User: The target is flavodoxin from Clostridium: MKTVIIYSTKHEFTKDCSIKLSQKLNGDVELFNLKENNDVKLDQYDNVIIGSPIYMGQILKEIQKFCMENLDKLKDKNIGLFLCGMSEEKKMQEFFNAFPEALLNKSIVKECFGGAFIFKKMNFFEKFIVKRITKSSDDMMKNEEENIDKFAQKFNLIEK

The starting design is a 70-residue minibinder: PSPAEIRQIIRIFKRILDILKRIVRELEAIVKANGEDHPSNDGIKATIEILKEIGTSLETIIMYLEWYLQ

The predicted pose of the binder on its target:
Amino acid sequence: MKTVIIYSTKHEFTKDCSIKLSQKLNGDVELFNLKENNDVKLDQYDNVIIGSPIYMGQILKEIQKFCMENLDKLKDKNIGLFLCGMSEEKKMQEFFNAFPEALLNKSIVKECFGGAFIFKKMNFFEKFIVKRITKSSDDMMKNEEENIDKFAQKFNLIEK
Amino acid sequence: PSPAEIRQIIRIFKRILDILKRIVRELEAIVKANGEDHPSNDGIKATIEILKEIGTSLETIIMYLEWYLQ
């Protein structure tokens, strides 16, 4: 079986998660970054995994467009979805708000992989406020490695 | 500030974030109802982008504070 991980990223964390996931999946796995190339040929893949960071309850525009333009082809694939962000309390609501319902219903696994915050990459207002409240300028990373493992295990059970 | 005071700040920021999310969704619905490329949407789209920038910054601040408290 052949698997593609289709992702987009703003700050590299989603790319890092996609690479880690690909290393844990069985079979032939390819990575496809929609920011670099938007011409993916889905016919050759049995398994399609789609990942995006989430901002303001929305996935990246290029991922939204890909999902909508390819719904008909995706319905015949084994689908996995993942989000990069830090909201644990509203996990399923974020998926329902972010992805088309047809794709959600088809997906066999949905997981959040965590997020990263590099202090130097924050804007002036963000830096000012967090420094005033915490008196800290440390970088922060929440890596949900266990959730990447859980995602991979569910997909590997399909592979025979 | 104490951890309890920081948690109160987080709660306030989360309420503001929820309001911003609702406003963005309502404005996006107006854009869709008018037709995505209709010229009447230009100001609405500009407003959506500003609100998304503010909301993304607020999300970043909230997540930093939650991480700091762990």

How does it sit on the target?

Advisor: The binder's second helix makes most of the contacts. Its early turns meet target Y55, M56, Q58 and K61, and the rest runs past target F117, E126 and V130 toward M140. The first helix reaches target I133, M56 and Q58. All structures and binding effects here are computed predictions, not measurements.

User: Binder E28, in the first helix, hydrogen-bonds to target Q58. What is the net effect of E to L at position 28?

Advisor: No net effect on binding is predicted, so the starting design stays. Leucine only grazes target Q58, while binder K21 gains a salt bridge to target E94. The hydrogen bond may be worth little, or the new bridge may offset its loss.

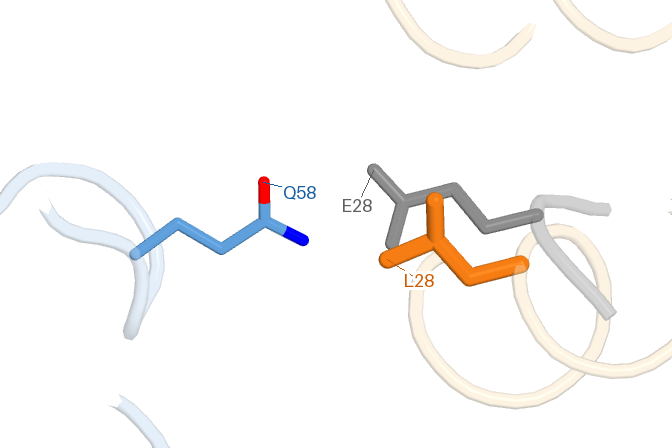
E to L at position 28 beside target Q58, with the old side chain gray, the new one orange and the target's residues blue. In every panel, a dashed line is a polar contact in that particular model; the text counts only contacts that most of the models share.

User: In the second helix, K52 hydrogen-bonds to target Q58, while Y64 lies against target F119, M122, V130 and M140 and bonds to the D138 backbone. Would K to Y at position 52 plus Y to D at position 64 help or hurt?

Advisor: They are predicted to hurt badly, and the mutant cannot be placed reliably on the target. Putting a charge into a hydrophobic patch at 64 is a plausible cause, but the two replacements cannot be separated.

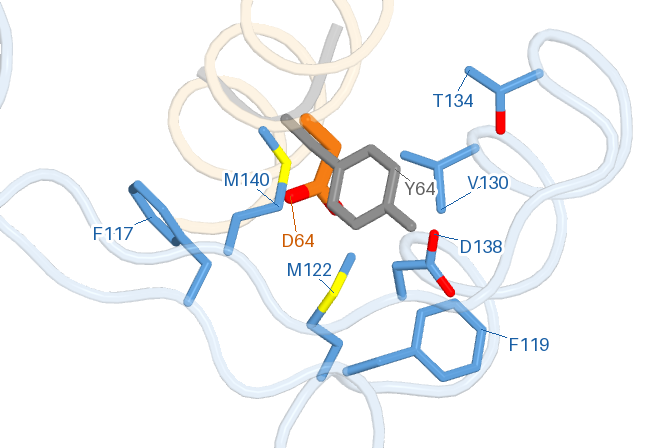
Y to D at position 64, laid onto the earlier pose, among target F119, M122, V130, D138 and M140.

User: Rate K to R at position 52 alone, the lysine bonded to target Q58, as positive, negative or null for affinity.

Advisor: Positive, by prediction, and this becomes the best design so far. Arginine rests against target Q58 and hydrogen-bonds to the M56 backbone, though binder E28 loses its bond. The longer reach and extra donors probably suit this target loop.

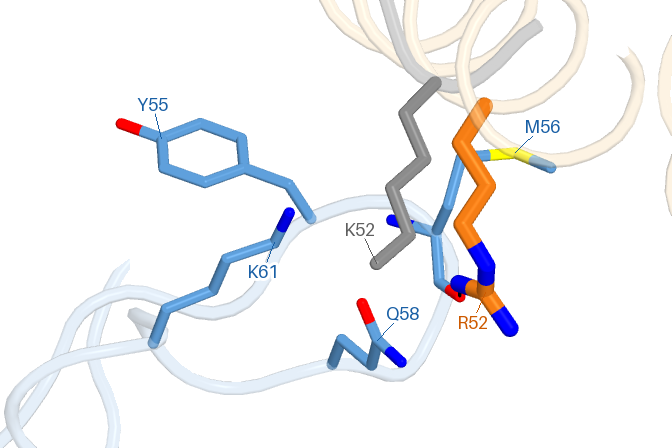
K to R at position 52, with target Y55, M56, Q58 and K61.

User: Binder K21 touches target M56, and Y68 touches target T134 and M140 and bonds to the T134 backbone. With K to Q at position 21 and Y to L at position 68, does binding match, exceed or fall short of the best design so far?

Advisor: Predicted binding falls far short, with no dependable placement. Leucine may be a poor substitute for the broad ring at the end of the second helix, though the glutamine could also contribute.

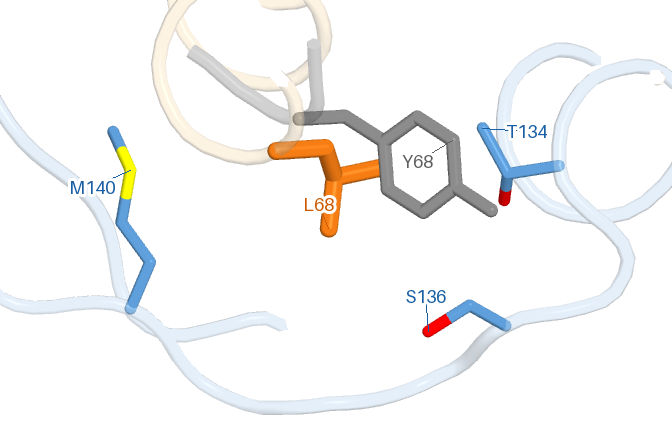
Y to L at position 68, with target T134, S136 and M140.

User: Nearby, binder L65 contacts target I133. What is the net effect of L to V at position 65 with Y to F at position 68?

Advisor: Essentially none on computed binding, and neither is kept. Valine touches target I133 and T134, while phenylalanine lies against target T134 and S136 without the hydrogen bond. This suggests the ring at 68 matters more than its hydroxyl.

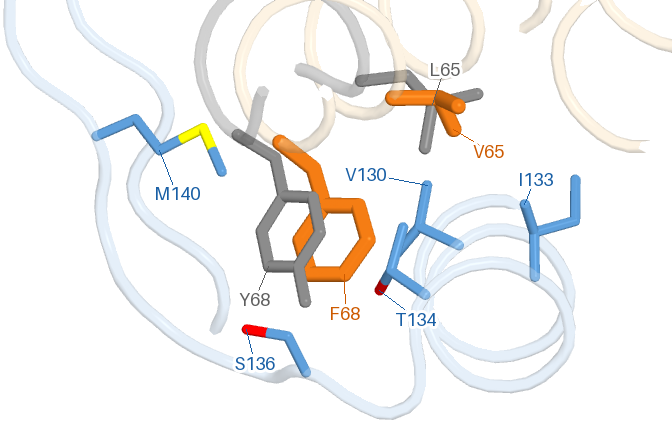
L to V at position 65 and Y to F at position 68, with target I133, T134 and S136.

User: Binder W67 spans target G115, F117, M140, M141 and K142. Would W to E at position 67 help or hurt, together with Y to L at position 68 beside target T134?

Advisor: The pair is expected to hurt greatly, and no clear binding arrangement emerges. Removing two neighboring rings probably strips away much of the nonpolar contact, though neither replacement can be blamed alone.

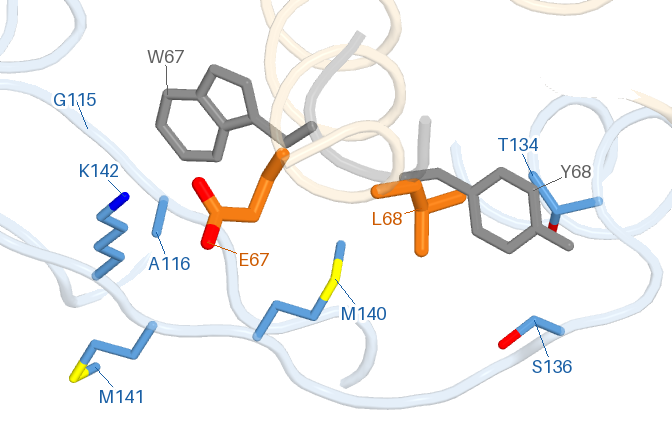
W to E at position 67 and Y to L at position 68, with target G115, T134, M140 and K142.

User: Binder E49 forms a salt bridge with target K61, and Y64 sits among target M122, V130, D138 and M140. How do you rate E to R at position 49 with Y to H at position 64?

Advisor: Strongly negative for predicted affinity. Arginine finds no lasting partner, while histidine keeps the bond to the target D138 backbone and most of tyrosine's neighbors. The lost bridge and the smaller, more polar ring may both cost something.

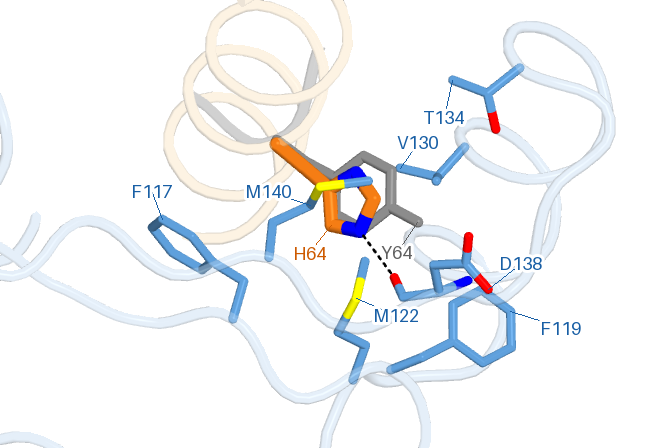
Y to H at position 64, with target M122, V130, D138 and M140.

User: Take E to Q at position 49 alone, opposite target K61. Does this mutant match, exceed or fall short of the best design so far?

Advisor: It falls short in modelled binding. Glutamine is similar in size but makes no stable target contact, so the negative charge seems to be what counts.

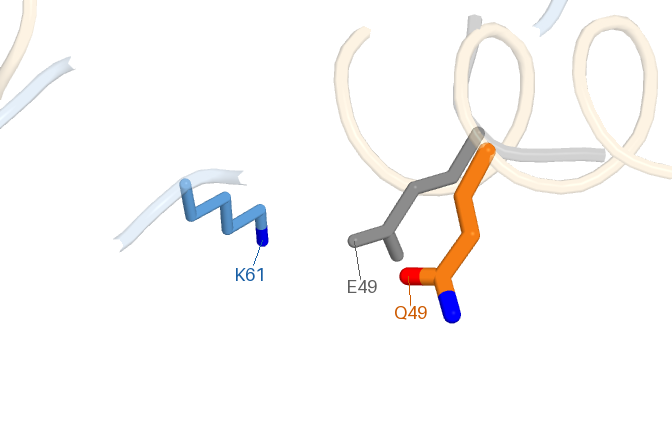
E to Q at position 49, with target K61.

User: Binder K21 lies against target M56 from the first helix. What is the net effect of K to I at position 21?

Advisor: No net change is predicted, so lysine stays. Isoleucine also touches target M56, and binder R52 moves its backbone bond from target M56 to Y55. Lysine's hydrocarbon stem and isoleucine probably offer the methionine similar surfaces.

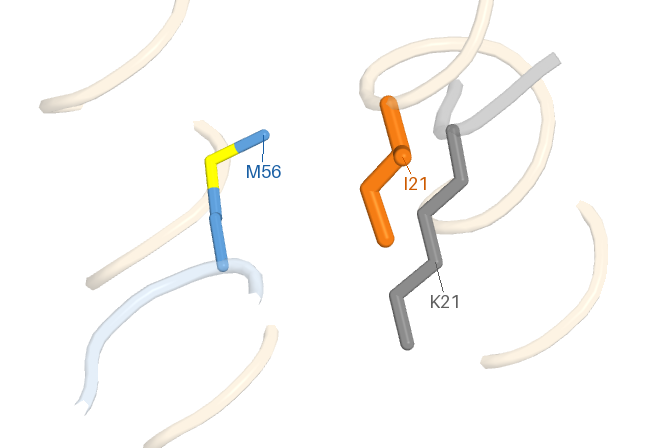
K to I at position 21, with target M56.

User: Midway along the second helix, E59 touches target M56 and hydrogen-bonds to its backbone. Would E to A at position 59 help or hurt?

Advisor: It hurts predicted binding severely. Alanine makes no consistent contact, and binder R52 also loses its hold on target M56 and Q58. The glutamate likely anchors this loop in a way a methyl group cannot.

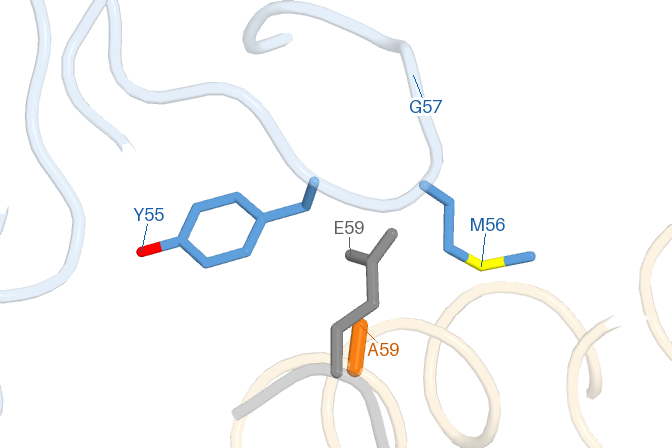
E to A at position 59, with target Y55, M56 and G57.

User: The binder's last residue, Q70, just brushes target K142. Rate Q to D at position 70.

Advisor: Most likely null for predicted affinity, and it is not kept. Aspartate does form a salt bridge with target K142, but a charge pair at a mobile chain end may add little.

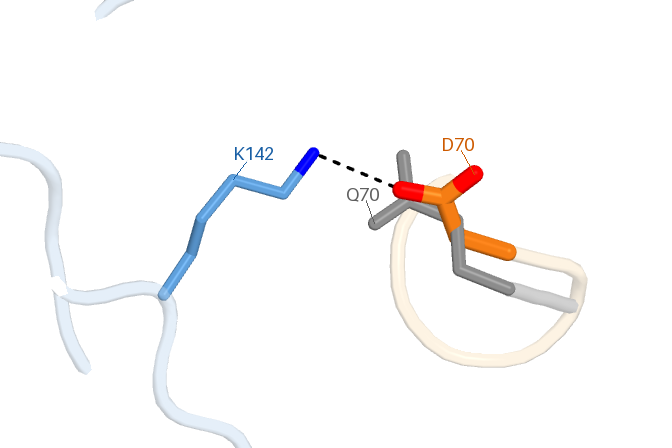
Q to D at position 70, with target K142.

User: Binder P1 skims target I133 and K135, and K21 touches target M56. With P to M at position 1 and K to I at position 21, does binding match, exceed or fall short of the best design so far?

Advisor: Computed binding exceeds it, and both replacements carry forward. Methionine lies against target I133, and their backbones hydrogen-bond, while I21 has only faint contact with target M56. Since the isoleucine alone is neutral, M1 probably supplies the gain. Unlike proline, it has a flexible nonpolar side chain and leaves the backbone unconstrained.

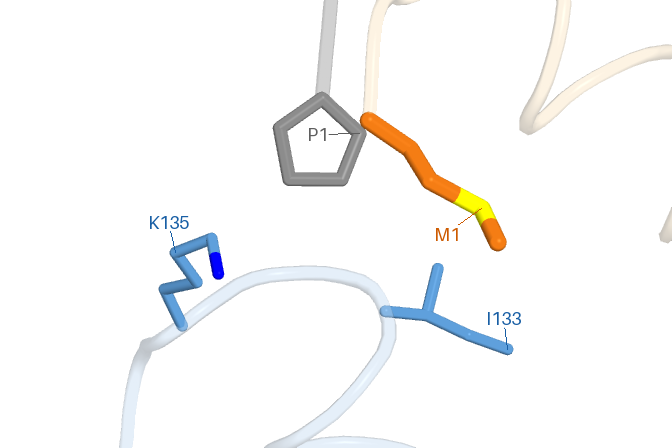
P to M at position 1, with target I133 and K135.

User: Binder L65 also rests on target I133. What is the net effect of L to K at position 65?

Advisor: A large net loss in predicted binding. Lysine still reaches target I133, but binder M1 and I9 no longer nestle against it. A charge probably disrupts this hydrophobic cluster, which accommodates valine.

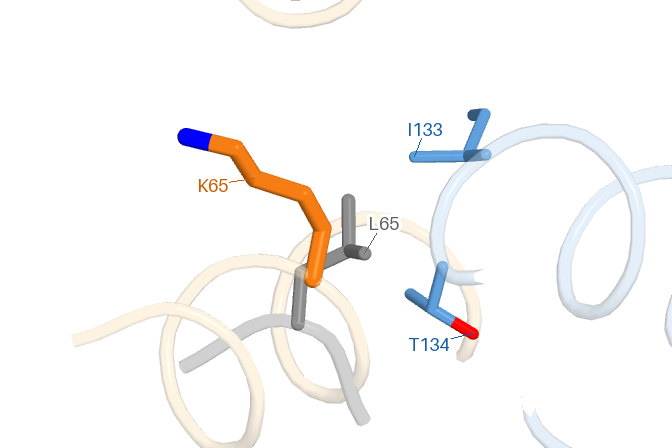
L to K at position 65, with target I133 and T134.

User: Binder L20 and I21 both lightly brush target M56. Would L to E at position 20 with I to L at position 21 help or hurt?

Advisor: Hurt, according to the prediction. Glutamate has no persistent target contact, leucine still only brushes target M56, and binder E28 and R52 lose hydrogen bonds to that loop. The new charge might disturb how the helices sit, but neither replacement is isolated.

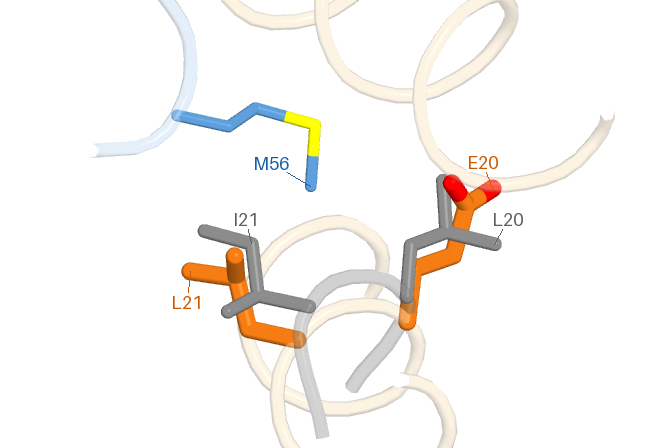
L to E at position 20 and I to L at position 21, with target M56.

User: In the second helix, M63 contacts target G85, M86 and F117. Rate M to L at position 63.

Advisor: Positive for predicted affinity, giving a new best design so far. Leucine meets target M86, S87 and F117, and binder Y64 now reaches F117 too. The branched, less flexible side chain may fit this patch more snugly.

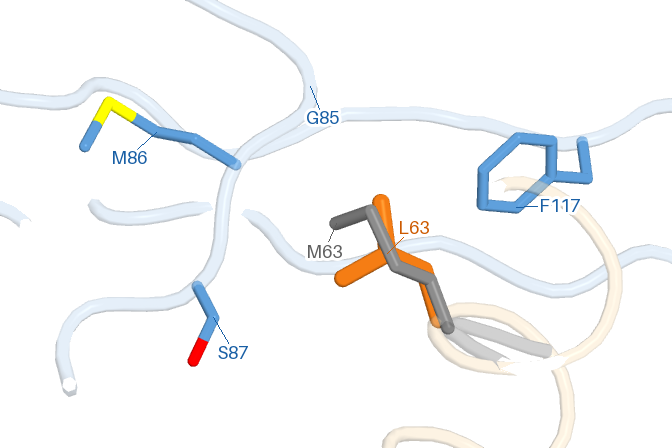
M to L at position 63, with target G85, M86, S87 and F117.

User: Binder T56 leans on target Y55. With T to Y at position 56, does the mutant match, exceed or fall short of the best design so far?

Advisor: It is predicted to fall short. Tyrosine touches target Y55 and M56, but binder R52 loses its bond to the target Y55 backbone and its packing against Q58. The larger ring probably crowds out more useful interactions.

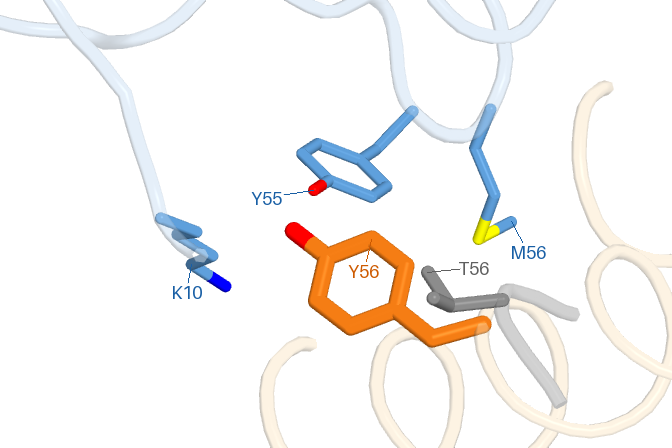
T to Y at position 56, with target K10, Y55 and M56.

User: Which design is best overall?

Advisor: It carries P to M at position 1, K to I at position 21, K to R at position 52 and M to L at position 63. Its interface is confidently modelled, and its predicted binding is far better than the starting design's.

Its sequence is: MSPAEIRQIIRIFKRILDILIRIVRELEAIVKANGEDHPSNDGIKATIEILREIGTSLETIILYLEWYLQ

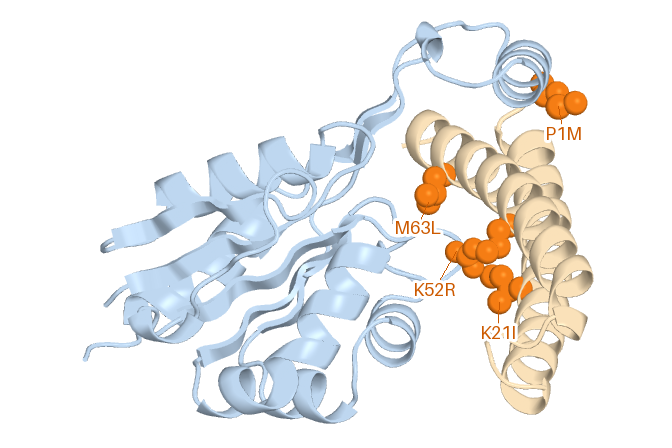
The final complex, with the target pale blue, the binder pale orange and the side chains that differ from the start as orange spheres.

User: What does this target want from a binder?

Advisor: The predictions favor a helix with polar anchors at one end and hydrophobic side chains at the other. Binder R52 and E59 hydrogen-bond to the backbone of target Y55 and M56, with a small residue at binder position 56 between them. Glutamate is preferred at 49, although its bridge to target K61 is not among the final design's contacts.

Farther along, they favor leucine at 63 and apparently large aromatics at 64, 67 and 68, covering target F117, M122, V130, T134 and M140. The evidence for those rings comes only from paired replacements. Target I133 suits a nonpolar cluster of binder M1, I6, I9 and L65.

Binder positions 21, 28 and 70 look more tolerant. The predictions argue against putting charges into the hydrophobic patches, removing the glutamates at 49 and 59, or adding bulk at 56.